How can a small helical protein grip a surface where charged side chains, greasy side chains and exposed backbone lie side by side? Each competes with water differently, and each asks for a different partner. That was the problem posed by this site on bacterial gluconokinase, the enzyme that phosphorylates gluconate. All the structures and binding changes here were predicted by computation, and none was observed in an experiment.

The target sequence: MGVSASGKTGISRRLAKRLDRAWLDADDLHPKANIEKMAAGFPLTDEDRWPWLDAVADWIATQRQDGKRCVVACSALKRVYRDHLRRADAELLLVFLKRDRAELELRIREREGHFMPPSQLDDQLATLEPPQADEATYVVTPKTKAKDTAKAVIKALRKRARHAEASEQEA

The starting binder, 67 residues long: SLMERADRELRDVLRRRRPREFLRLFLKYVRILARRARRRGMSSREAEDDALYRLWRYFRRRNGFGQ

Here is the predicted structure of the unmutated complex.
């Protein structure tokens, strides 16, 4: 998980590839109404997000039923969203991509053709409920290259796997 | 290509901070893509949904939009 520009998609995709796991970009599961609302420039409400989070949870549960492990890129900024996803898999591990504000602003500014208004980052940071101590969480400060971050996460997951079965990340 | 043209025009409109213009142009390209899909034999409902998700995914992934 993480705010916009944190590297969720790039890191999670590389992580899934290196671990030979199914990969989902949770934004691909938004219902049409949410896409139209976002394209019109309006923020989503919690009510807009529940059908989307249901679809993500259903995908996770399907992978588990098929005996597959997965990696999901999802912002999951509120505790209640993360708890919703955990109903699909109680062993869900949250990988929190933590970047400071100055770095996030730089990454947004450096994207060629980037269009995200600065207020969107403010809104996401204000919404962000950092993972709590009772959440199964691995916090990582992303490195310059997404592949190096993915390697660091894999190393941490392998250590954790010697003591636990859960290896799924991001909610 | 049509997707590349859509991306460039949508990016220009977004850069000028015109969200109503962005939605209008986005839906315009959805209709164009849906017409092409219908000509290839896709049903009207399938064609519209396919066009919407394809354009959204293409634009979002290239521009970091939609989180």
């Amino acid at each position: 998980m993480g705010v916009s520009a944190s590297g969720k998609t790039g890191i999670s995709r590389r992580l899934a590839k290196r671990l030979d796991r199914a990969w989902l970009d949770a934004d691909d599961l938004h219902p049409k109404a949410n896409i139209e609302k976002m394209a019109a420039g309006f923020p989503l409400t919690d009510e807009d997000r529940w059908p989307w989070l249901d679809a993500v949870a259903d995908w996770i549960a399907t992978q588990r039923q098929d005996g597959k492990r997965c990696v999901v890129a999802c912002s999951a900024l509120k505790r209640v969203y993360r708890d919703h996803l955990r109903r699909a898999d109680a062993e869900l591990l949250l990988v929190f991509l933590k970047r400071d504000r100055a770095e996030l602003e730089l990454r947004i500014r450096e994207r060629e053709g980037h269009f995200m208004p600065p207020s969107q980052l403010d809104d996401q940071l204000a919404t962000l409920e950092p993972p709590q101590a009772d959440e199964a969480t691995y916090v990582v400060t992303p490195k310059t290259k997404a592949k190096d971050t993915a390697k660091a996460v894999i190393k941490a997951l392998r250590k954790r796997a010697r003591h636990a079965e859960a290896s799924e990340q991001e909610a | 290509s049509l997707m590349e043209r859509a991306d460039r025009e949508l990016r220009d409109v977004l850069r000028r901070r015109r969200p109503r213009e962005f939605l209008r142009l986005f839906l315009k390209y959805v209709r164009i893509l849906a017409r092409r899909a219908r000509r290839r034999g896709m049903s009207s409902r399938e064609a519209e949904d396919d066009a919407l998700y394809r354009l959204w995914r293409y634009f979002r992934r290239r521009n970091g939009f939609g989180q």

Each design was built on, and compared with, the best one so far, which I will call the parent sequence. The first parent had no reliable placement on the target. Substitutions always refer to the binder.

## Design 1: positions 11 and 23

Under p.Arg11Lys/p.Leu23Arg, interaction with the target was predicted to be about the same. Helix 1 kept a positive charge and helix 2 gained one, but the binder still found no settled position. The parent sequence stayed.

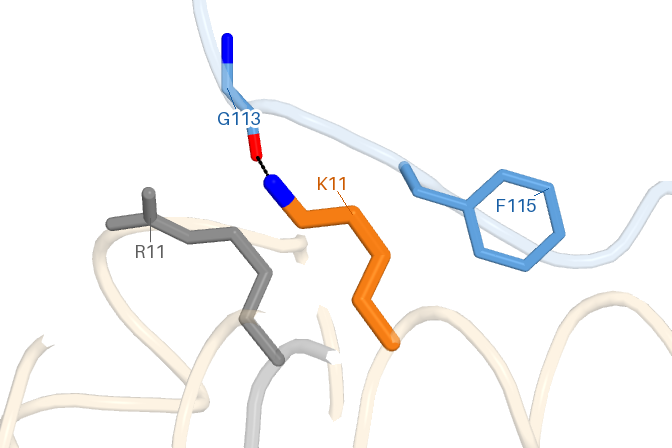
Binder p.Arg11Lys beside target Gly113 and Phe115, with the old side chain gray, the new one orange and target residues blue. Throughout, dashed lines are the polar contacts of just the one model drawn; the text goes by what most predictions agree on, which may be fewer bonds.

## Design 2: position 53

For p.Tyr53Gln, the predicted affinity came back essentially flat. An aromatic ring in helix 3 became a flexible amide, with no trustworthy contacts before or after. The substitution was not kept.

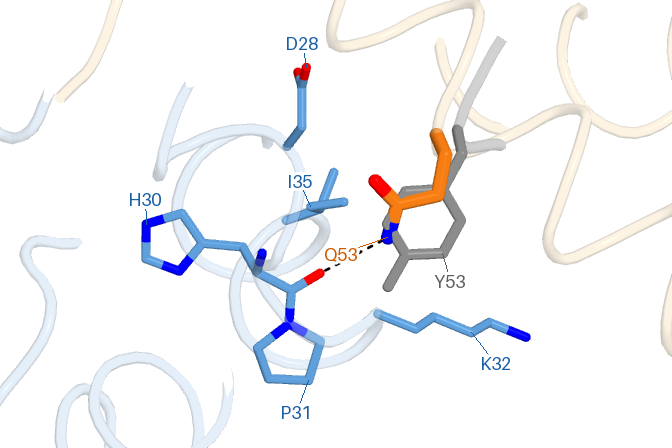
Binder p.Tyr53Gln with target His30, Lys32 and Ile35.

## Design 3: positions 53 and 66

According to the model, p.Tyr53Asp/p.Gly66Asn likely diminished binding. Helix 3 traded the same ring for an acid, and the tail lost a flexible glycine. With the placement still uncertain, no contact explained the decline, and we left both behind.

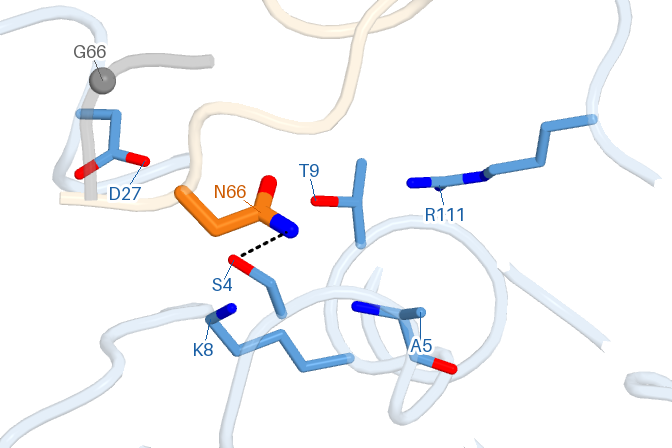
Binder p.Gly66Asn with target Lys8, Asp27 and Arg111, the old binder laid onto the new pose.

## Design 4: position 67

For p.Gln67His, the computed strength of binding held roughly steady. Exchanging the last residue's amide for an imidazole did not anchor the binder, so the parent sequence remained.

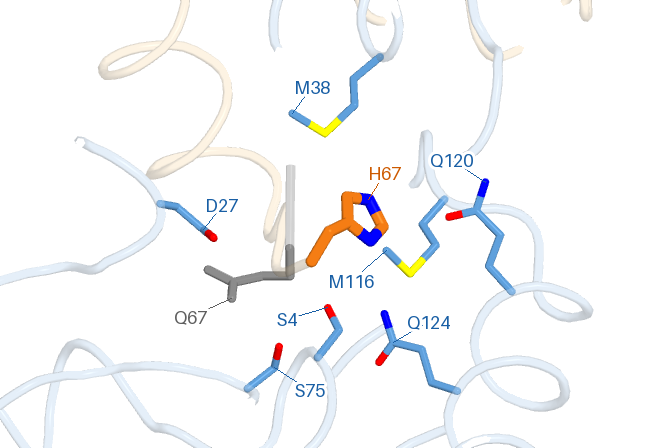
Binder p.Gln67His with target Asp27, Met38 and Gln120.

## Design 5: positions 11 and 52

With p.Arg11Gln/p.Leu52Ala, the modelled complex seemed more loosely bound. Helix 1 lost a charge and helix 3 lost hydrophobic bulk. Neither version docked convincingly, so the cause stayed open, and the pair was dropped.

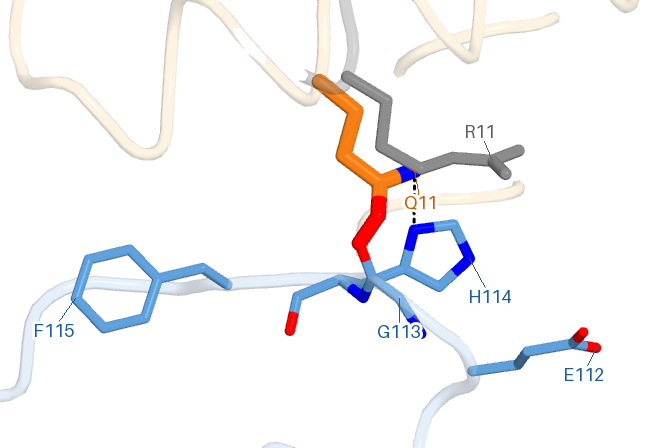
Binder p.Arg11Gln with target Glu112, His114 and Phe115.

## Design 6: positions 14 and 23

Under p.Leu14Phe/p.Leu23Asn, the interaction was predicted to be disfavoured. A helix 1 leucine became aromatic, and a helix 2 leucine became asparagine, which generally suits helices poorly. There were no dependable contacts to consult, and the parent sequence stood.

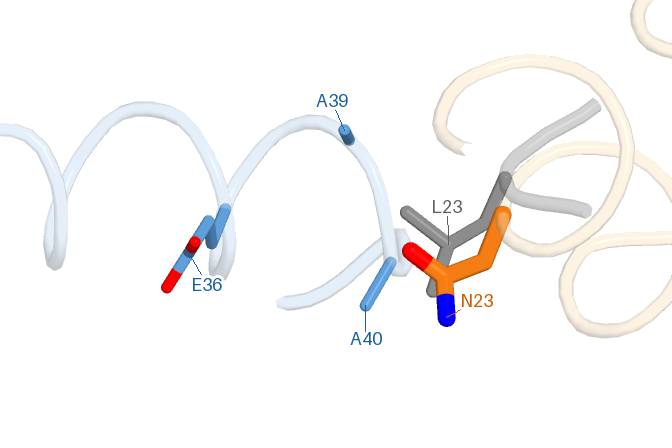
Binder p.Leu23Asn with target Glu36, Ala39 and Ala40.

## Design 7: positions 26 and 60

For p.Phe26Gln/p.Arg60Leu, the predicted affinity went down. Helix 2 gave up a ring and helix 3 a positive charge. The binder remained unplaced, neither substitution could be singled out, and both were discarded.

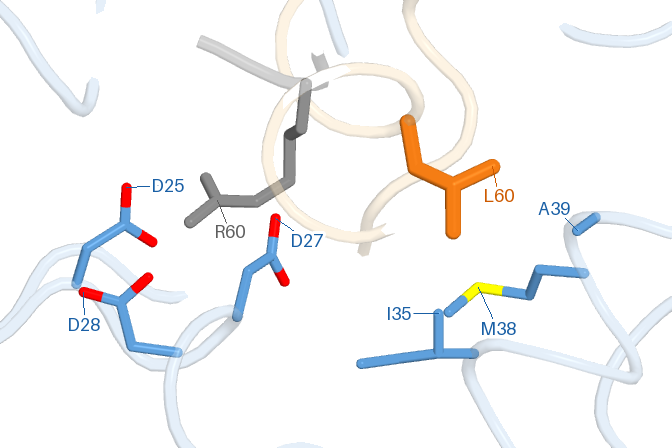
Binder p.Arg60Leu with target Asp25, Asp27 and Asp28.

## Design 8: positions 61 and 63

The model suggested that p.Arg61Ser/p.Asn63Glu likely weakened binding. Both made the end of helix 3 less positive, which might have been unhelpful at a site bearing several acids, though no reliable pose supported that inference. Neither was retained.

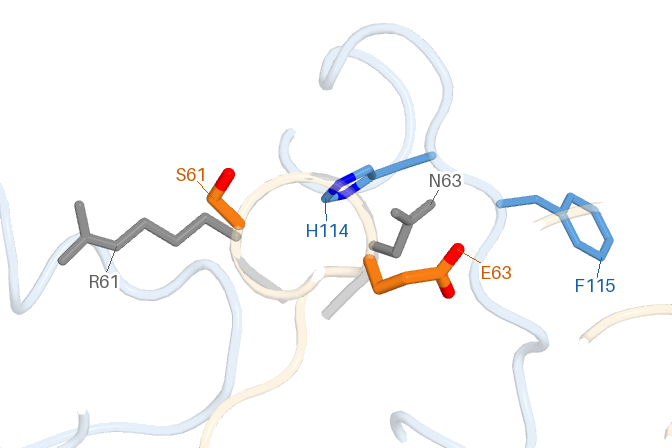
Binder p.Arg61Ser/p.Asn63Glu with target His114 and Phe115, the old binder laid onto the new pose.

## Design 9: positions 57 and 60

For p.Arg57Leu/p.Arg60Ala, the expected strength of binding shrank. Again helix 3 lost positive charge, as in the previous two designs, and again there was no firm geometry to confirm the connection. We still had the original parent sequence.

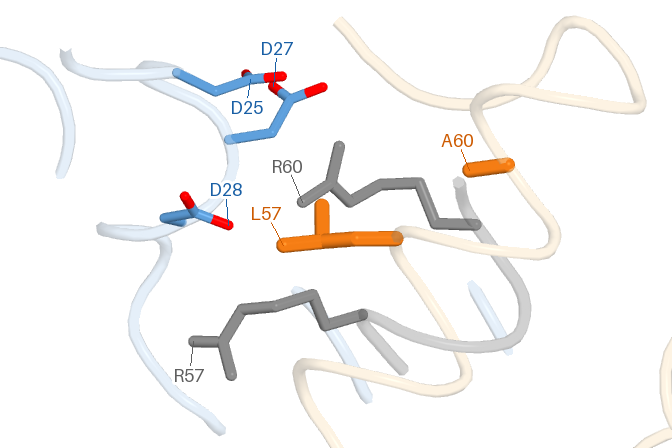
Binder p.Arg57Leu/p.Arg60Ala with target Asp25, Asp27 and Asp28.

## Design 10: positions 65 and 66

With p.Phe65Trp/p.Gly66Pro, the modelled complex seemed more tightly bound, and a credible pose finally appeared. In the binder's tail, Trp65 lay against target Met38 and Ala39, while Pro66 rested on target Gln120. Tryptophan offers a broader face than phenylalanine, and proline restricts a backbone that glycine leaves free. A stiffer tail may therefore have presented a larger ring to this nonpolar patch, although the two contributions were not separated. This became the parent sequence.

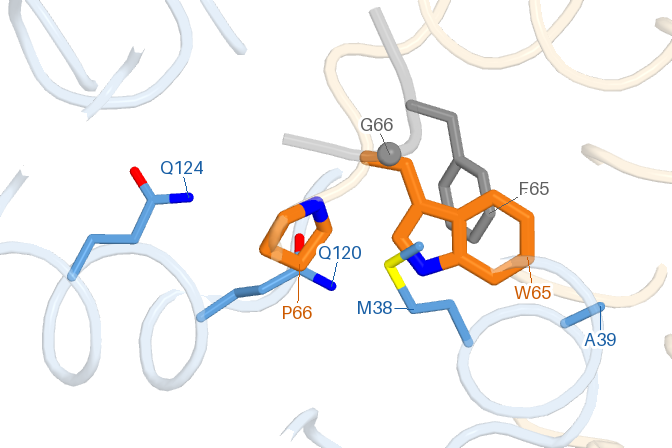
Binder p.Phe65Trp/p.Gly66Pro with target Met38, Ala39 and Gln120.

## Design 11: positions 11 and 62

Under p.Arg11Gln/p.Arg62Glu, the interaction was predicted to be less favourable. Binder Arg11 had leaned on target His114, and binder Arg62 had grazed target Glu112 and His114. Afterwards the placement became uncertain. A new acid near Glu112 could have been repelled, but losing Arg11 might also have mattered. Both were set aside.

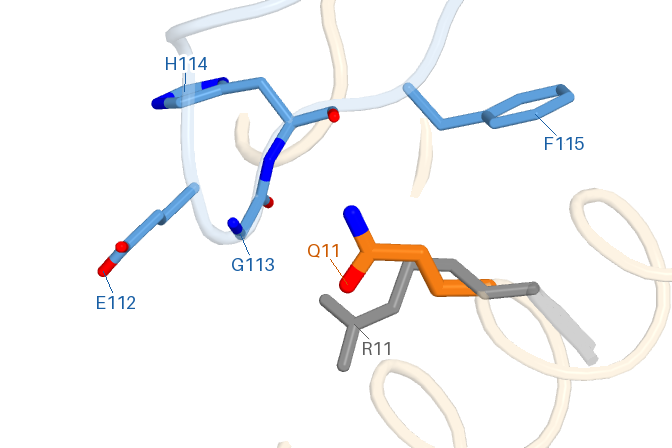
Binder p.Arg11Gln with target Glu112, His114 and Phe115.

## Design 12: positions 11 and 26

For p.Arg11His/p.Phe26Gln, the predicted affinity fell steeply. In the parent sequence, Arg11 had met target His114 and Phe26 had covered target Ile35 and Ala39. The variant had no dependable pose. Glutamine is a poor substitute for a ring against such nonpolar residues, but its share of the loss was unknown. The pair was rejected.

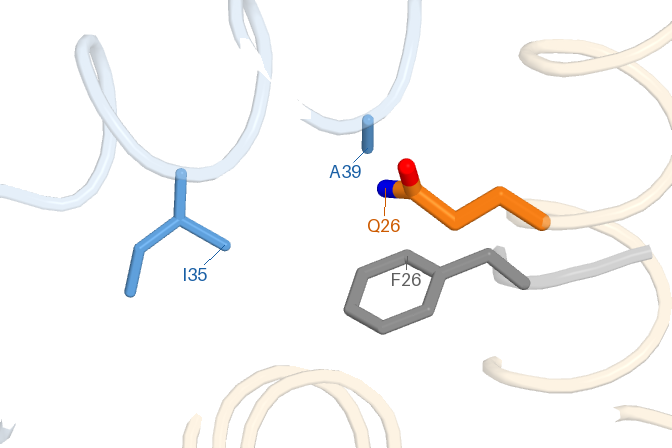
Binder p.Phe26Gln with target Ile35 and Ala39.

## Design 13: position 52

By the model's account, p.Leu52Phe likely enhanced binding. Leucine in helix 3 had touched target Lys32 and Ile35, and phenylalanine kept both while reaching Glu36. Lysine and glutamate have hydrocarbon stems beneath their charges, which the larger ring plausibly covered better.

The neighbours adjusted too. Binder Pro19, Leu23 and Tyr53 gained packing against target Ala40, Glu36 and Lys32, respectively, while binder Phe26 left Ile35. We carried Phe52 into the new parent sequence.

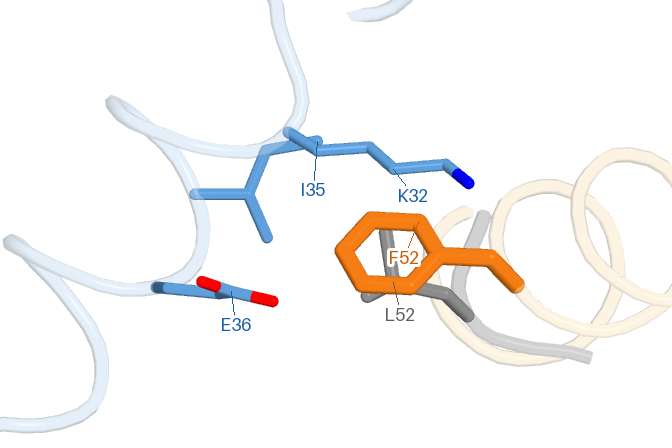
Binder p.Leu52Phe with target Lys32, Ile35 and Glu36.

## Design 14: position 53

For p.Tyr53Lys, the computed strength of binding shrank dramatically. Tyrosine had hydrogen-bonded to the backbone of target His30 and Lys32 while lying against Lys32 and Ile35. With lysine, the binder lost its defined position. The likely reason was that tyrosine combined a packing ring with a well-placed hydroxyl, and lysine supplied neither. Glutamine had made little difference in design 2, perhaps because there was then no settled interface to lose. Tyr53 stayed.

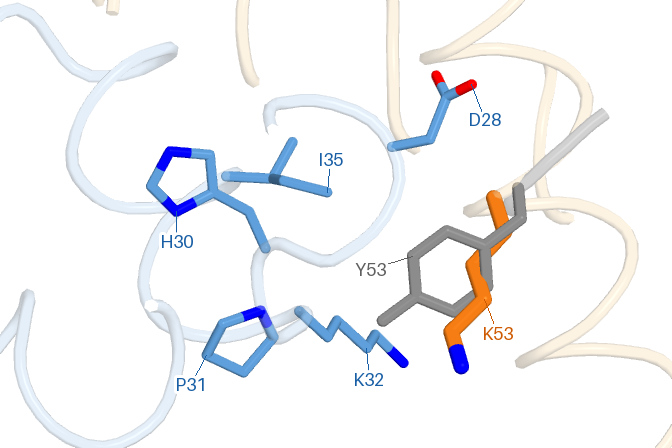
Binder p.Tyr53Lys with target His30, Lys32 and Ile35.

## Design 15: positions 17 and 56

With p.Arg17Glu/p.Trp56Tyr, the modelled complex seemed far more tightly bound. Binder residue 17, in the loop after helix 1, lay against target Phe115 both before and after its charge reversal. In helix 3, Tyr56 preserved tryptophan's packing on target Asp27 and Ile35 and added a hydrogen bond to the Asp27 backbone. That bond offered an attractive explanation, but neither substitution was tested alone. Both entered the parent sequence.

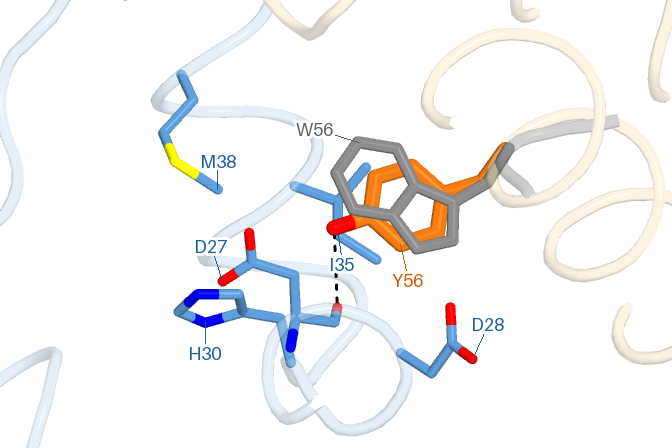
Binder p.Trp56Tyr with target Asp27 and Ile35.

## Design 16: position 57

Under p.Arg57Glu, the interaction was predicted to be strongly disfavoured. Arginine had packed against target Asp28, formed a salt bridge with it and hydrogen-bonded to its backbone. Glutamate instead put one negative charge beside another, presumably turning attraction into repulsion.

The disturbance spread: binder Tyr53, Asn63 and Trp65 lost hydrogen bonds to the backbone of target His30, Phe115 and Ile35, respectively. New packing of binder Leu23 on target Ala40, and binder Pro66 on target Met38, evidently did not compensate. We kept Arg57.

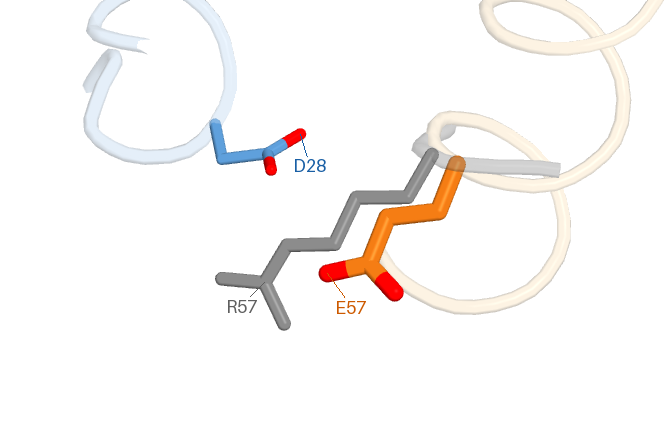
Binder p.Arg57Glu with target Asp28.

## Design 17: positions 23 and 54

For p.Leu23Ala/p.Arg54Gly, the predicted affinity was roughly level. Binder Leu23 had touched target Glu36 and Ala39, whereas alanine touched Ala39 and Ala40. Binder position 54 had no lasting target contact either way. Although binder Tyr53 lost its hydrogen bond to the target His30 backbone, both positions appeared tolerant. The parent sequence was unchanged.

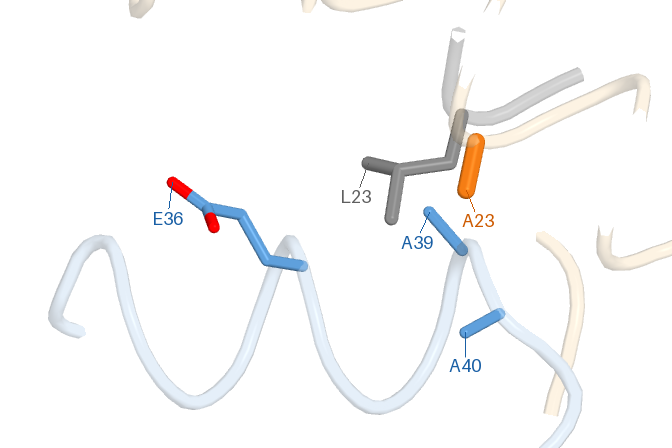
Binder p.Leu23Ala with target Glu36, Ala39 and Ala40.

## Design 18: positions 65 and 66

The model indicated that p.Trp65Phe/p.Pro66Gly, which restored the original tail, likely diminished binding greatly. Binder Trp65 had covered target Ile35, Met38 and Ala39 and hydrogen-bonded to the Ile35 backbone. Phenylalanine, which lacks the indole NH, retained only the packing on Met38 and Ala39. Binder Pro66 had by now settled on target Ala39, whereas glycine merely brushed Asp27, Met38 and Gln120. Binder Leu23 gained contact with target Ala40, apparently to little effect. The result reinforced the value of the tryptophan and proline as a pair, and both stayed.

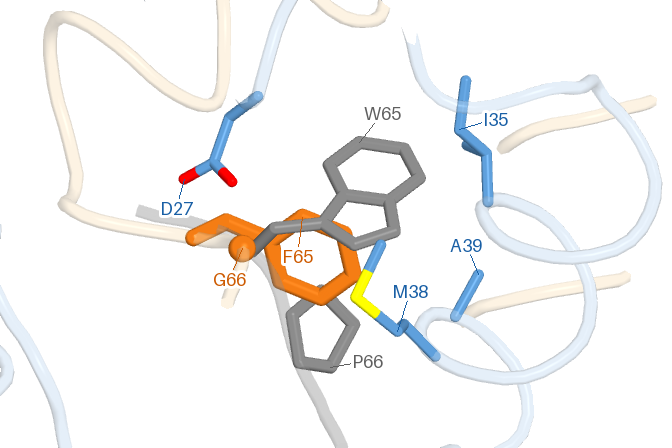
Binder p.Trp65Phe/p.Pro66Gly with target Ile35, Met38 and Ala39.

## The resulting binder

The best overall was design 15, carrying p.Arg17Glu/p.Leu52Phe/p.Trp56Tyr/p.Phe65Trp/p.Gly66Pro. It was predicted to bind far better than the starting sequence, through a confidently modelled interface.

Its sequence: SLMERADRELRDVLRRERPREFLRLFLKYVRILARRARRRGMSSREAEDDAFYRLYRYFRRRNGWPQ

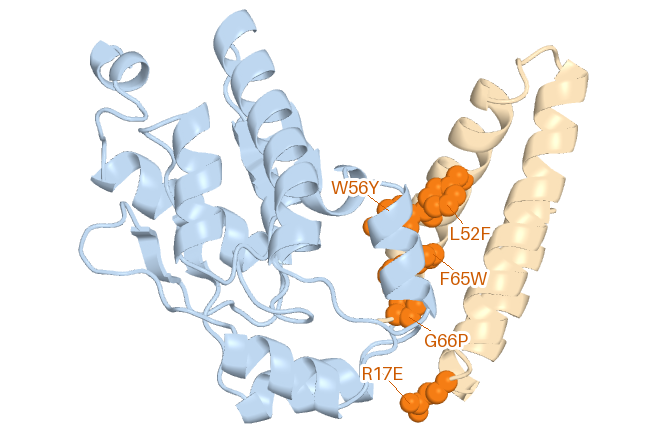
The whole final complex, with the target pale blue, the binder pale orange and side chains that differ from the start as orange spheres.

So what did this target want? The predictions favoured positive charge on helix 3, facing the target's acidic cluster. Binder Arg57 and Arg61 paired with Asp28, and binder Arg60 with Asp25, Asp27 and Asp28. Of these arginines, only Arg57 was tested alone. Binder Asp49 supplied the opposite charge for target Lys32.

Around target Ile35, the predictions favoured aromatic rings: binder Phe52 for packing, and Tyr53, Tyr56 and Trp65 for packing combined with hydrogen bonds to the target backbone, with Pro66 following the tryptophan. At the margins, binder Leu14 and Glu17 rested on target Phe115, whose backbone bonded to that of binder Asn63. Binder Pro19, Phe22 and Leu23 lined target Glu36, Ala39 and Ala40, and positions 23 and 54 seemed able to accept small residues.

The predictions argued most clearly against an acid at binder position 57, a lysine in place of Tyr53, and a return to phenylalanine and glycine in the tail.